A target surface made of exposed strands poses a chemical problem for a helical binder, which must cover aromatic rings while accommodating the polar side chains and backbone groups beside them. The target here was a bacterial Ig domain-containing protein from Photobacterium, and the design was a 90-residue minibinder. No binding measurements enter this account; every structure and outcome was predicted.

Target sequence: MKKSILGIMLGVAAFSGTAMADLKLDVTPQKNGAWVIVEKAGMPQEGVQVSLHGQSYTTAENGRVFVYSTGEAARSVTIKATDNEGNSTSTKAFIPSNRS

Starting binder: SRRMRAKRLIDSHIIKVIQKVSTFPPELVEIVLDFAYKLKRAPLRLSAIRKEVDSFLKKFGKEAKKLPALFREIRSLADSFEKKIKKVLN

The two are predicted to dock like this:
Amino acid sequence: MKKSILGIMLGVAAFSGTAMADLKLDVTPQKNGAWVIVEKAGMPQEGVQVSLHGQSYTTAENGRVFVYSTGEAARSVTIKATDNEGNSTSTKAFIPSNRS
Amino acid sequence: SRRMRAKRLIDSHIIKVIQKVSTFPPELVEIVLDFAYKLKRAPLRLSAIRKEVDSFLKKFGKEAKKLPALFREIRSLADSFEKKIKKVLN
Repeated sequence: MKKSILGIMLGVAAFSGTAMADLKLDVTPQKNGAWVIVEKAGMPQEGVQVSLHGQSYTTAENGRVFVYSTGEAARSVTIKATDNEGNSTSTKAFIPSNRS
Repeated sequence: SRRMRAKRLIDSHIIKVIQKVSTFPPELVEIVLDFAYKLKRAPLRLSAIRKEVDSFLKKFGKEAKKLPALFREIRSLADSFEKKIKKVLN
């Protein structure tokens, strides 16, 4: 008789479900690269492709990965993350001089 | 040129090694970064390059004692690199 009040609730959730969970990058620059943490809605994201200088790196279960940046001079670089659902984001990071 | 080809092989090898260690503890990454610095500055002679690779494998092997699968991958990359760089510098 009463089949799916649940179906109605799912329909309401579907309206709400157009909101996107954006990827967030937390970048910690170091000599010759950066540590990157990728999160979505506060949750670390495994398997995210993080790219720098045309090279790709994949995040671990804790959402973390190191990306390499060669060079001696201090430099501004763009780090891009793309998950397997097509969500992407980028941020700029300042990589300190490698010359010590 | 032969010099440029050797430098590209060195850069490619460094990237491959970094990609293998990029999710492991910072201590391993630091050893790889030190290796990258020294390898890029080594004379382009097979003996000098082998010296840097062997020194790296010794240091990395000590730090990666509990990670034998990773160390096997790193040794495999080193063997492949040495075969390629030998052809270029021969």

In the starting model, the binder's first helix laid I14, I15 and I18 against target Y68, while its Q19 and S22 hydrogen-bonded to the target backbone. After a loop, the second helix spread P26, V29 and L33 over target W35, F66 and Y68, and binder R41 formed a salt bridge with target E72. Each trial edited the running best, initially this design, and only improvements were carried forward.

Trial 1 combined T23W and P26M. Due to these edits, the predicted interaction was severely undermined. The binder's loop threonine had rested on target A60 and V65, whereas tryptophan only grazed A60. Methionine kept proline's contact with target W35 and added R64. The binder shifted, gaining some first-helix packing but losing the backbone hydrogen bond from its S22 to target F66, along with packing by S22 and V29 on that residue. Those losses may have outweighed the gains.

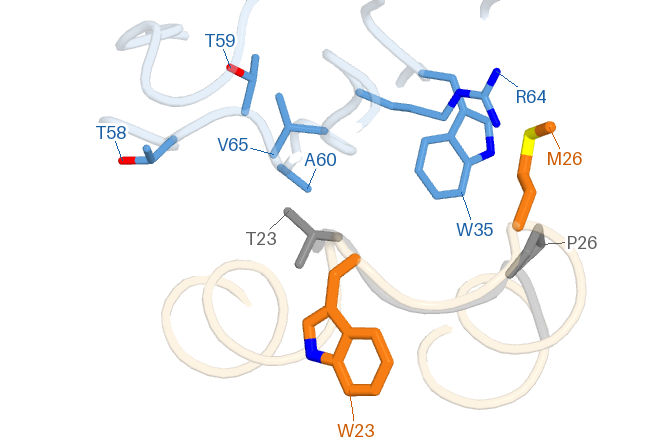
T23W and P26M near target W35, A60, R64 and V65, with old side chains gray, new ones orange and target residues blue. These views use one predicted model apiece and draw its polar contacts as dashes; the text counts only contacts that most of the models share.

Trial 2 introduced I18Y and K40S. Following these edits, the binder was predicted to bind much more weakly. Binder I18 had packed against target Y68, while K40, in the second helix, only brushed Y68 and T70. The variant could not be placed reliably. A large phenolic ring may have fitted poorly where isoleucine sat, though the serine could also have contributed.

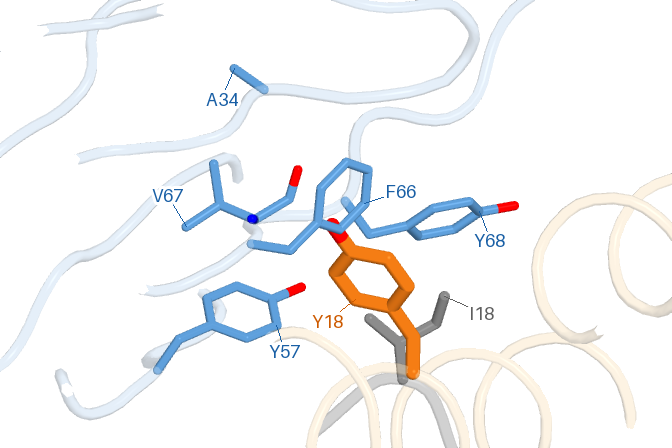
I18Y, overlaid on the earlier pose, near target Y57, F66 and Y68.

In trial 3, the modelled interaction between the target and the I14K, P26L variant suffered greatly. Binder I14 had leaned on target Y68 and P26 on target W35; afterwards, no dependable arrangement emerged. Lysine put a charge at a nonpolar contact and leucine replaced a compact, rigid ring, so either could have been responsible.

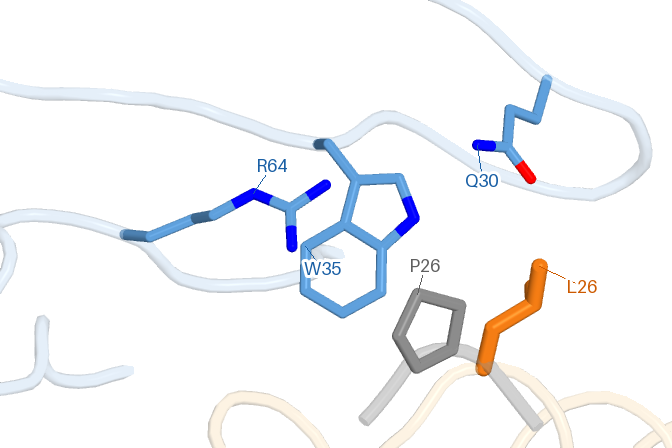
P26L, overlaid on the earlier pose, near target Q30, W35 and R64.

Trial 4 paired F24M with K40N. Due to this pair, the predicted interaction was undermined. Binder loop position 24 skimmed target W35 both before and after, and position 40 stayed in glancing contact with target Y68 and T70. The contacts did not explain the decline.

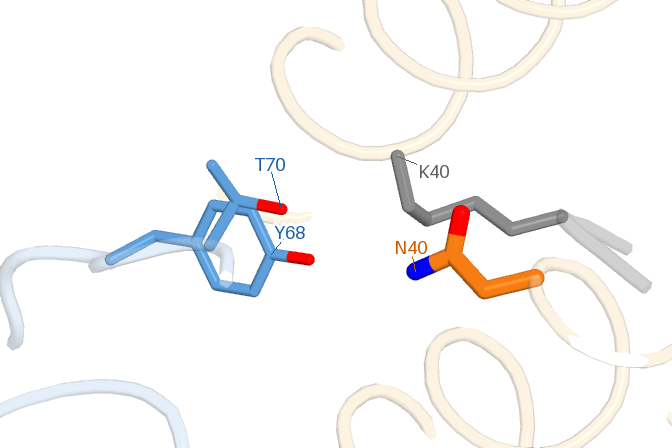
K40N near target Y68 and T70.

Following V29K in trial 5, the binder was expected to bind far more weakly. This second-helix valine had nestled against target W35 and F66, and the lysine variant had no clear placement. Burying a charged amine between aromatic groups costs it favorable contact with water, which plausibly made lysine a poor substitute for a small hydrocarbon.

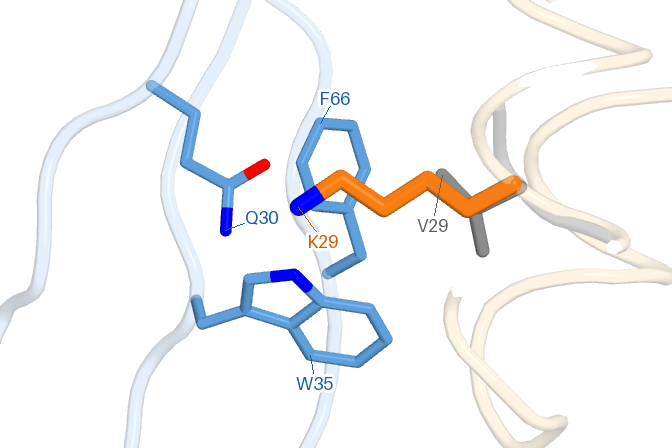
V29K, overlaid on the earlier pose, near target Q30, W35 and F66.

In trial 6, the computed interaction between the target and the K40R, D79E variant suffered heavily. Binder K40 had only light contact with target Y68 and T70, and D79, in the fourth helix, had no consistent target partner. Both edits preserved charge, yet the binder's position became uncertain, a result the original contacts did not account for.

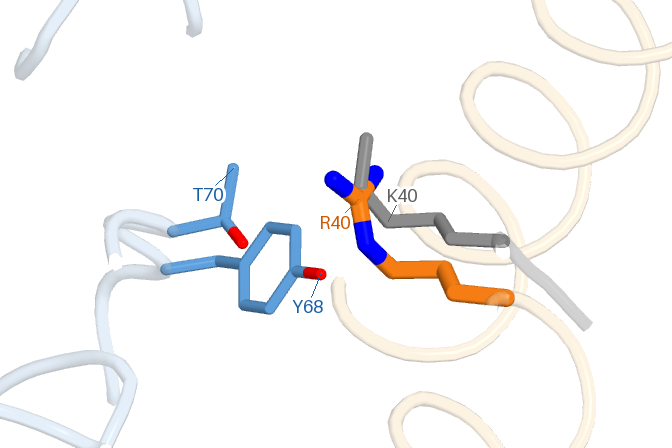
K40R near target Y68 and T70.

Trial 7 brought together P26F and K40Q. Due to these edits, the modelled interaction was sharply undermined. Binder P26 had sat on target W35 and K40 at the fringe of the interface, but the variant gave no trustworthy complex. Position 26 may favor compact proline over methionine, leucine or phenylalanine, although each replacement came with another edit.

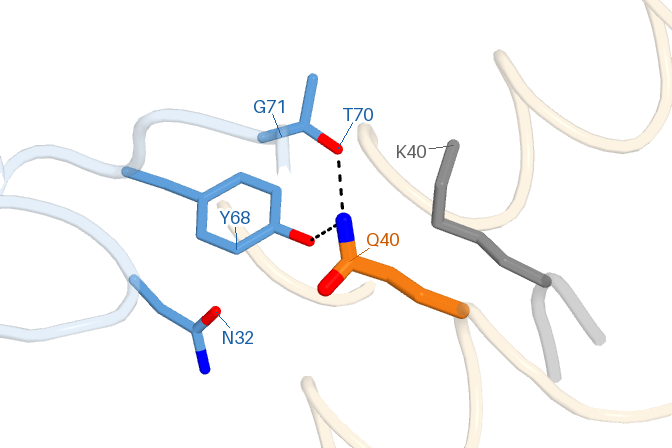
K40Q near target N32, Y68 and T70.

Following I15A in trial 8, predicted binding was much weaker. From the first helix, isoleucine had reached both Q55 and Y68 of the target; with alanine, the binder found no convincing position. A methyl group was probably too short to fill that space, suggesting that nonpolar character needed sufficient size behind it.

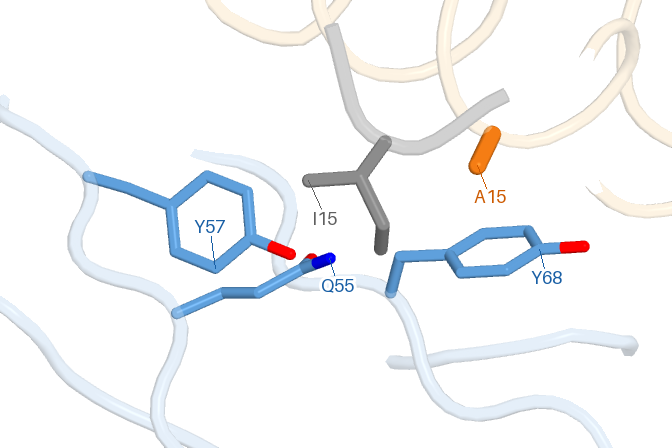
I15A near target Q55, Y57 and Y68.

In trial 9, the predicted interaction between the target and the T23G variant suffered badly. Threonine had seated the binder's loop on target A60 and V65, and without it the docking was unresolved. Glycine removes the side chain and frees the backbone, so lost packing, a looser loop or both may have been to blame.

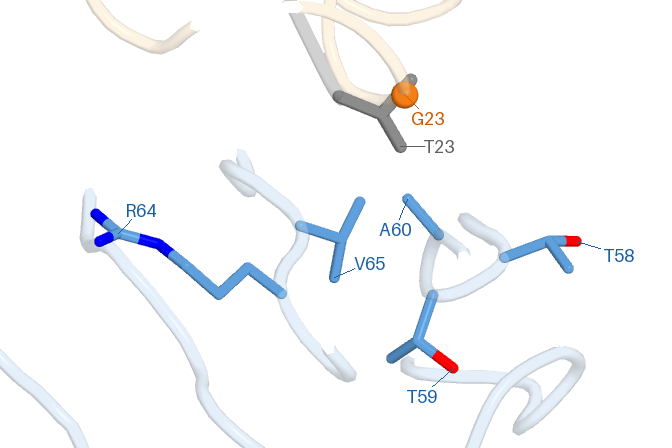
T23G near target T58, A60 and V65.

Trial 10 combined A78S and S80E. Due to these edits, the predicted interaction was reinforced, and the variant became the running best. Both positions lay in the binder's fourth helix and made no lasting target contact before or after. The added polarity and charge may have acted indirectly, but the contacts offered no explanation, and neither edit could be credited alone.

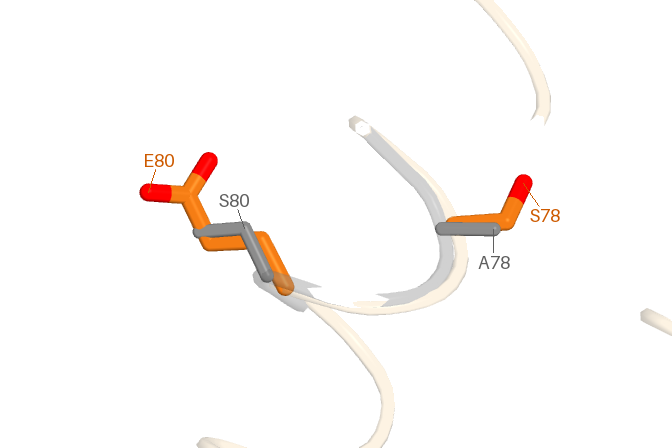
A78S and S80E, with no target residue close enough to be drawn.

Following E30L in trial 11, the binder was predicted to bind far more weakly than the new running best. Glutamate in its second helix had hydrogen-bonded to target Q30, and the leucine variant could not be positioned with confidence. Leucine's side chain cannot make that bond and may have been ill suited to this polar spot.

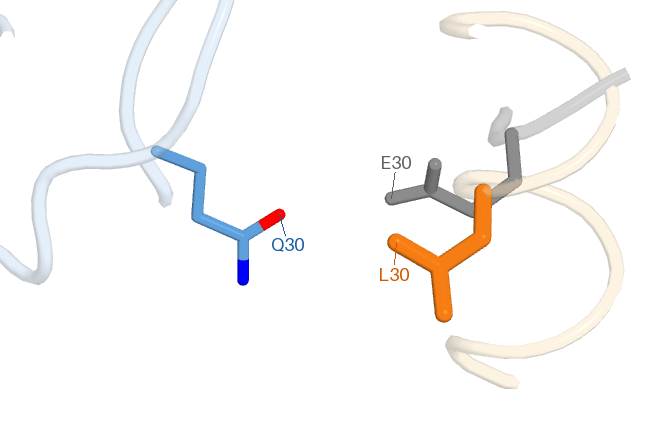
E30L near target Q30.

In trial 12, the modelled interaction between the target and the D34K variant benefited greatly, so D34K joined A78S and S80E in the running best. Neither aspartate nor lysine at this second-helix position steadily touched the target, but the binder shifted. Its D11 gained a hydrogen bond to target Y68 and packing against Y68 and T70. Meanwhile, binder S22 gave up its backbone hydrogen bond and packing with target F66, and T23 left target A60. The charge reversal apparently acted indirectly, perhaps by favoring this new seating.

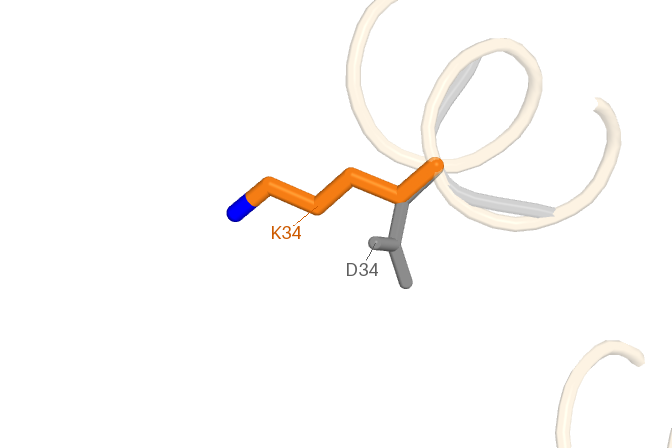
D34K, with the old binder overlaid on the new pose and no target residue close enough to be drawn.

Due to I18F in trial 13, the computed interaction was strongly undermined. Binder I18 now lay among target Y57, F66 and Y68, and phenylalanine left no well-defined complex. Because both residues are hydrophobic, size and shape were the likelier problem, consistent with the earlier tyrosine variant. Aromatic neighbors do not guarantee room for another ring.

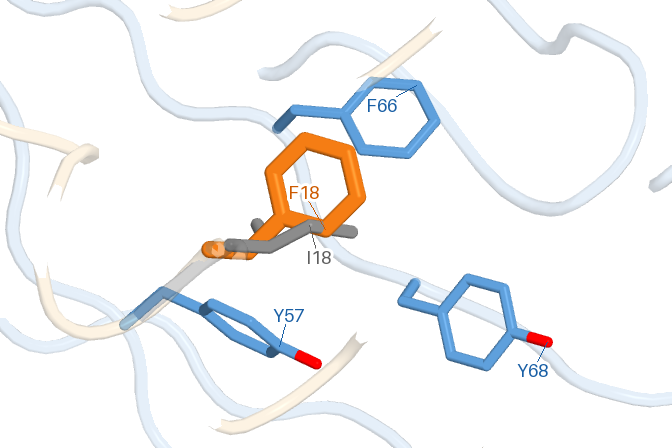
I18F near target Y57, F66 and Y68.

Trial 14 introduced S22D and Y37W. Following these edits, the binder was expected to bind much more weakly. Its S22 had hydrogen-bonded to the backbone of target T58, while Y37 lightly touched target K31, N32 and N98. The variant's placement was unreliable. A negative charge beside the target backbone or the bulk of tryptophan could each have interfered.

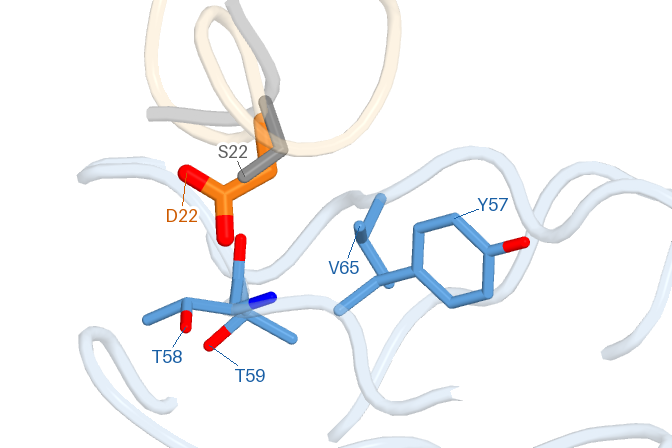
S22D, overlaid on the earlier pose, near target Y57, T58 and T59.

In trial 15, the predicted interaction between the target and the E30R, Y37F variant suffered. Binder E30 had by now only grazed target W35, and arginine found no regular partner. Phenylalanine, lacking tyrosine's hydroxyl, traded marginal contacts for packing against target N32, F66 and Y68. That added packing did not yield a better design, and the two edits' effects could not be separated.

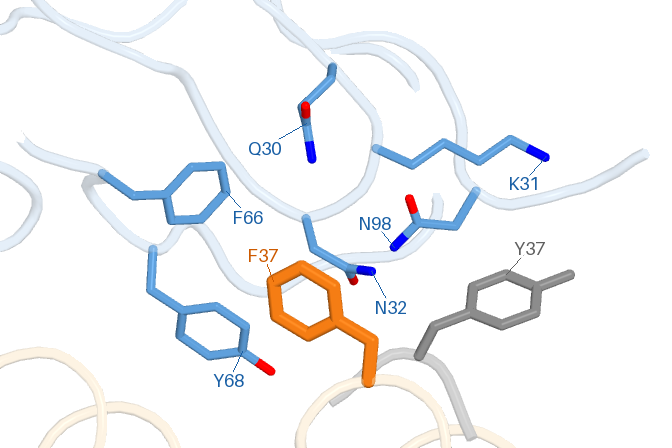
Y37F near target K31, N32, F66, Y68 and N98.

Trial 16 paired I18W with E30T. Due to these edits, the modelled interaction was severely undermined. Binder I18 had fitted against target Y57, F66 and Y68, with E30 just reaching target W35; the variant had no credible binding arrangement. Crowding by tryptophan would agree with the other rings tried at position 18, although threonine may have shared the blame.

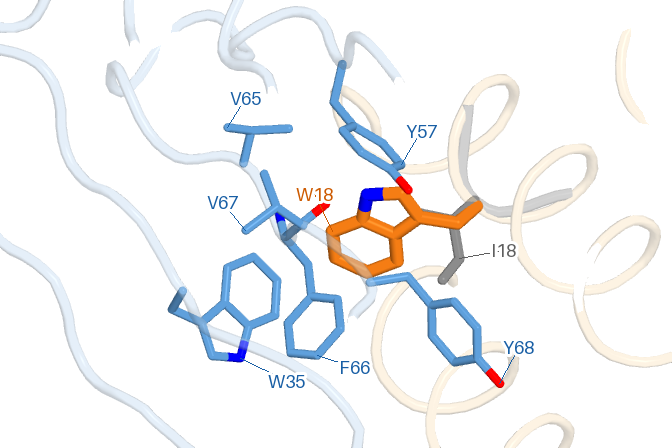
I18W, overlaid on the earlier pose, near target Y57, F66 and Y68.

The overall best design came from trial 12 and carried D34K, A78S and S80E. It was predicted to be far better than the start, with a confidently modelled interface.

Final binder: SRRMRAKRLIDSHIIKVIQKVSTFPPELVEIVLKFAYKLKRAPLRLSAIRKEVDSFLKKFGKEAKKLPALFREIRSLSDEFEKKIKKVLN

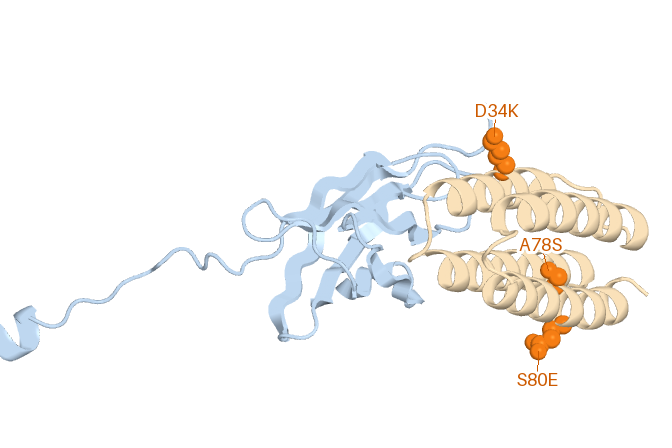
The final complex, with the target pale blue, the binder pale orange and the D34K, A78S and S80E side chains as orange spheres.

The predictions favored a binder that covered the target's aromatic residues with branched aliphatic side chains: I14, I15 and I18 around target Y68, with I18 also reaching Y57 and F66, and V29 and L33 on target W35, with L33 also on F66. Hydrogen-bonding side chains bordered this core, linking binder D11 and K40 to target Y68, Q19 to target Q55 and the S56 backbone, and S22 to the backbone of target T58, where binder T23 also rested. Away from direct contact, the predictions favored lysine at binder position 34 and the S78, E80 pair. They argued against a ring at binder position 18, shortening I15 to alanine, lysine at 29, glycine at 23 and leucine at 30. Keeping binder I14, S22, P26 and K40 also looked preferable, though that evidence came only from paired edits.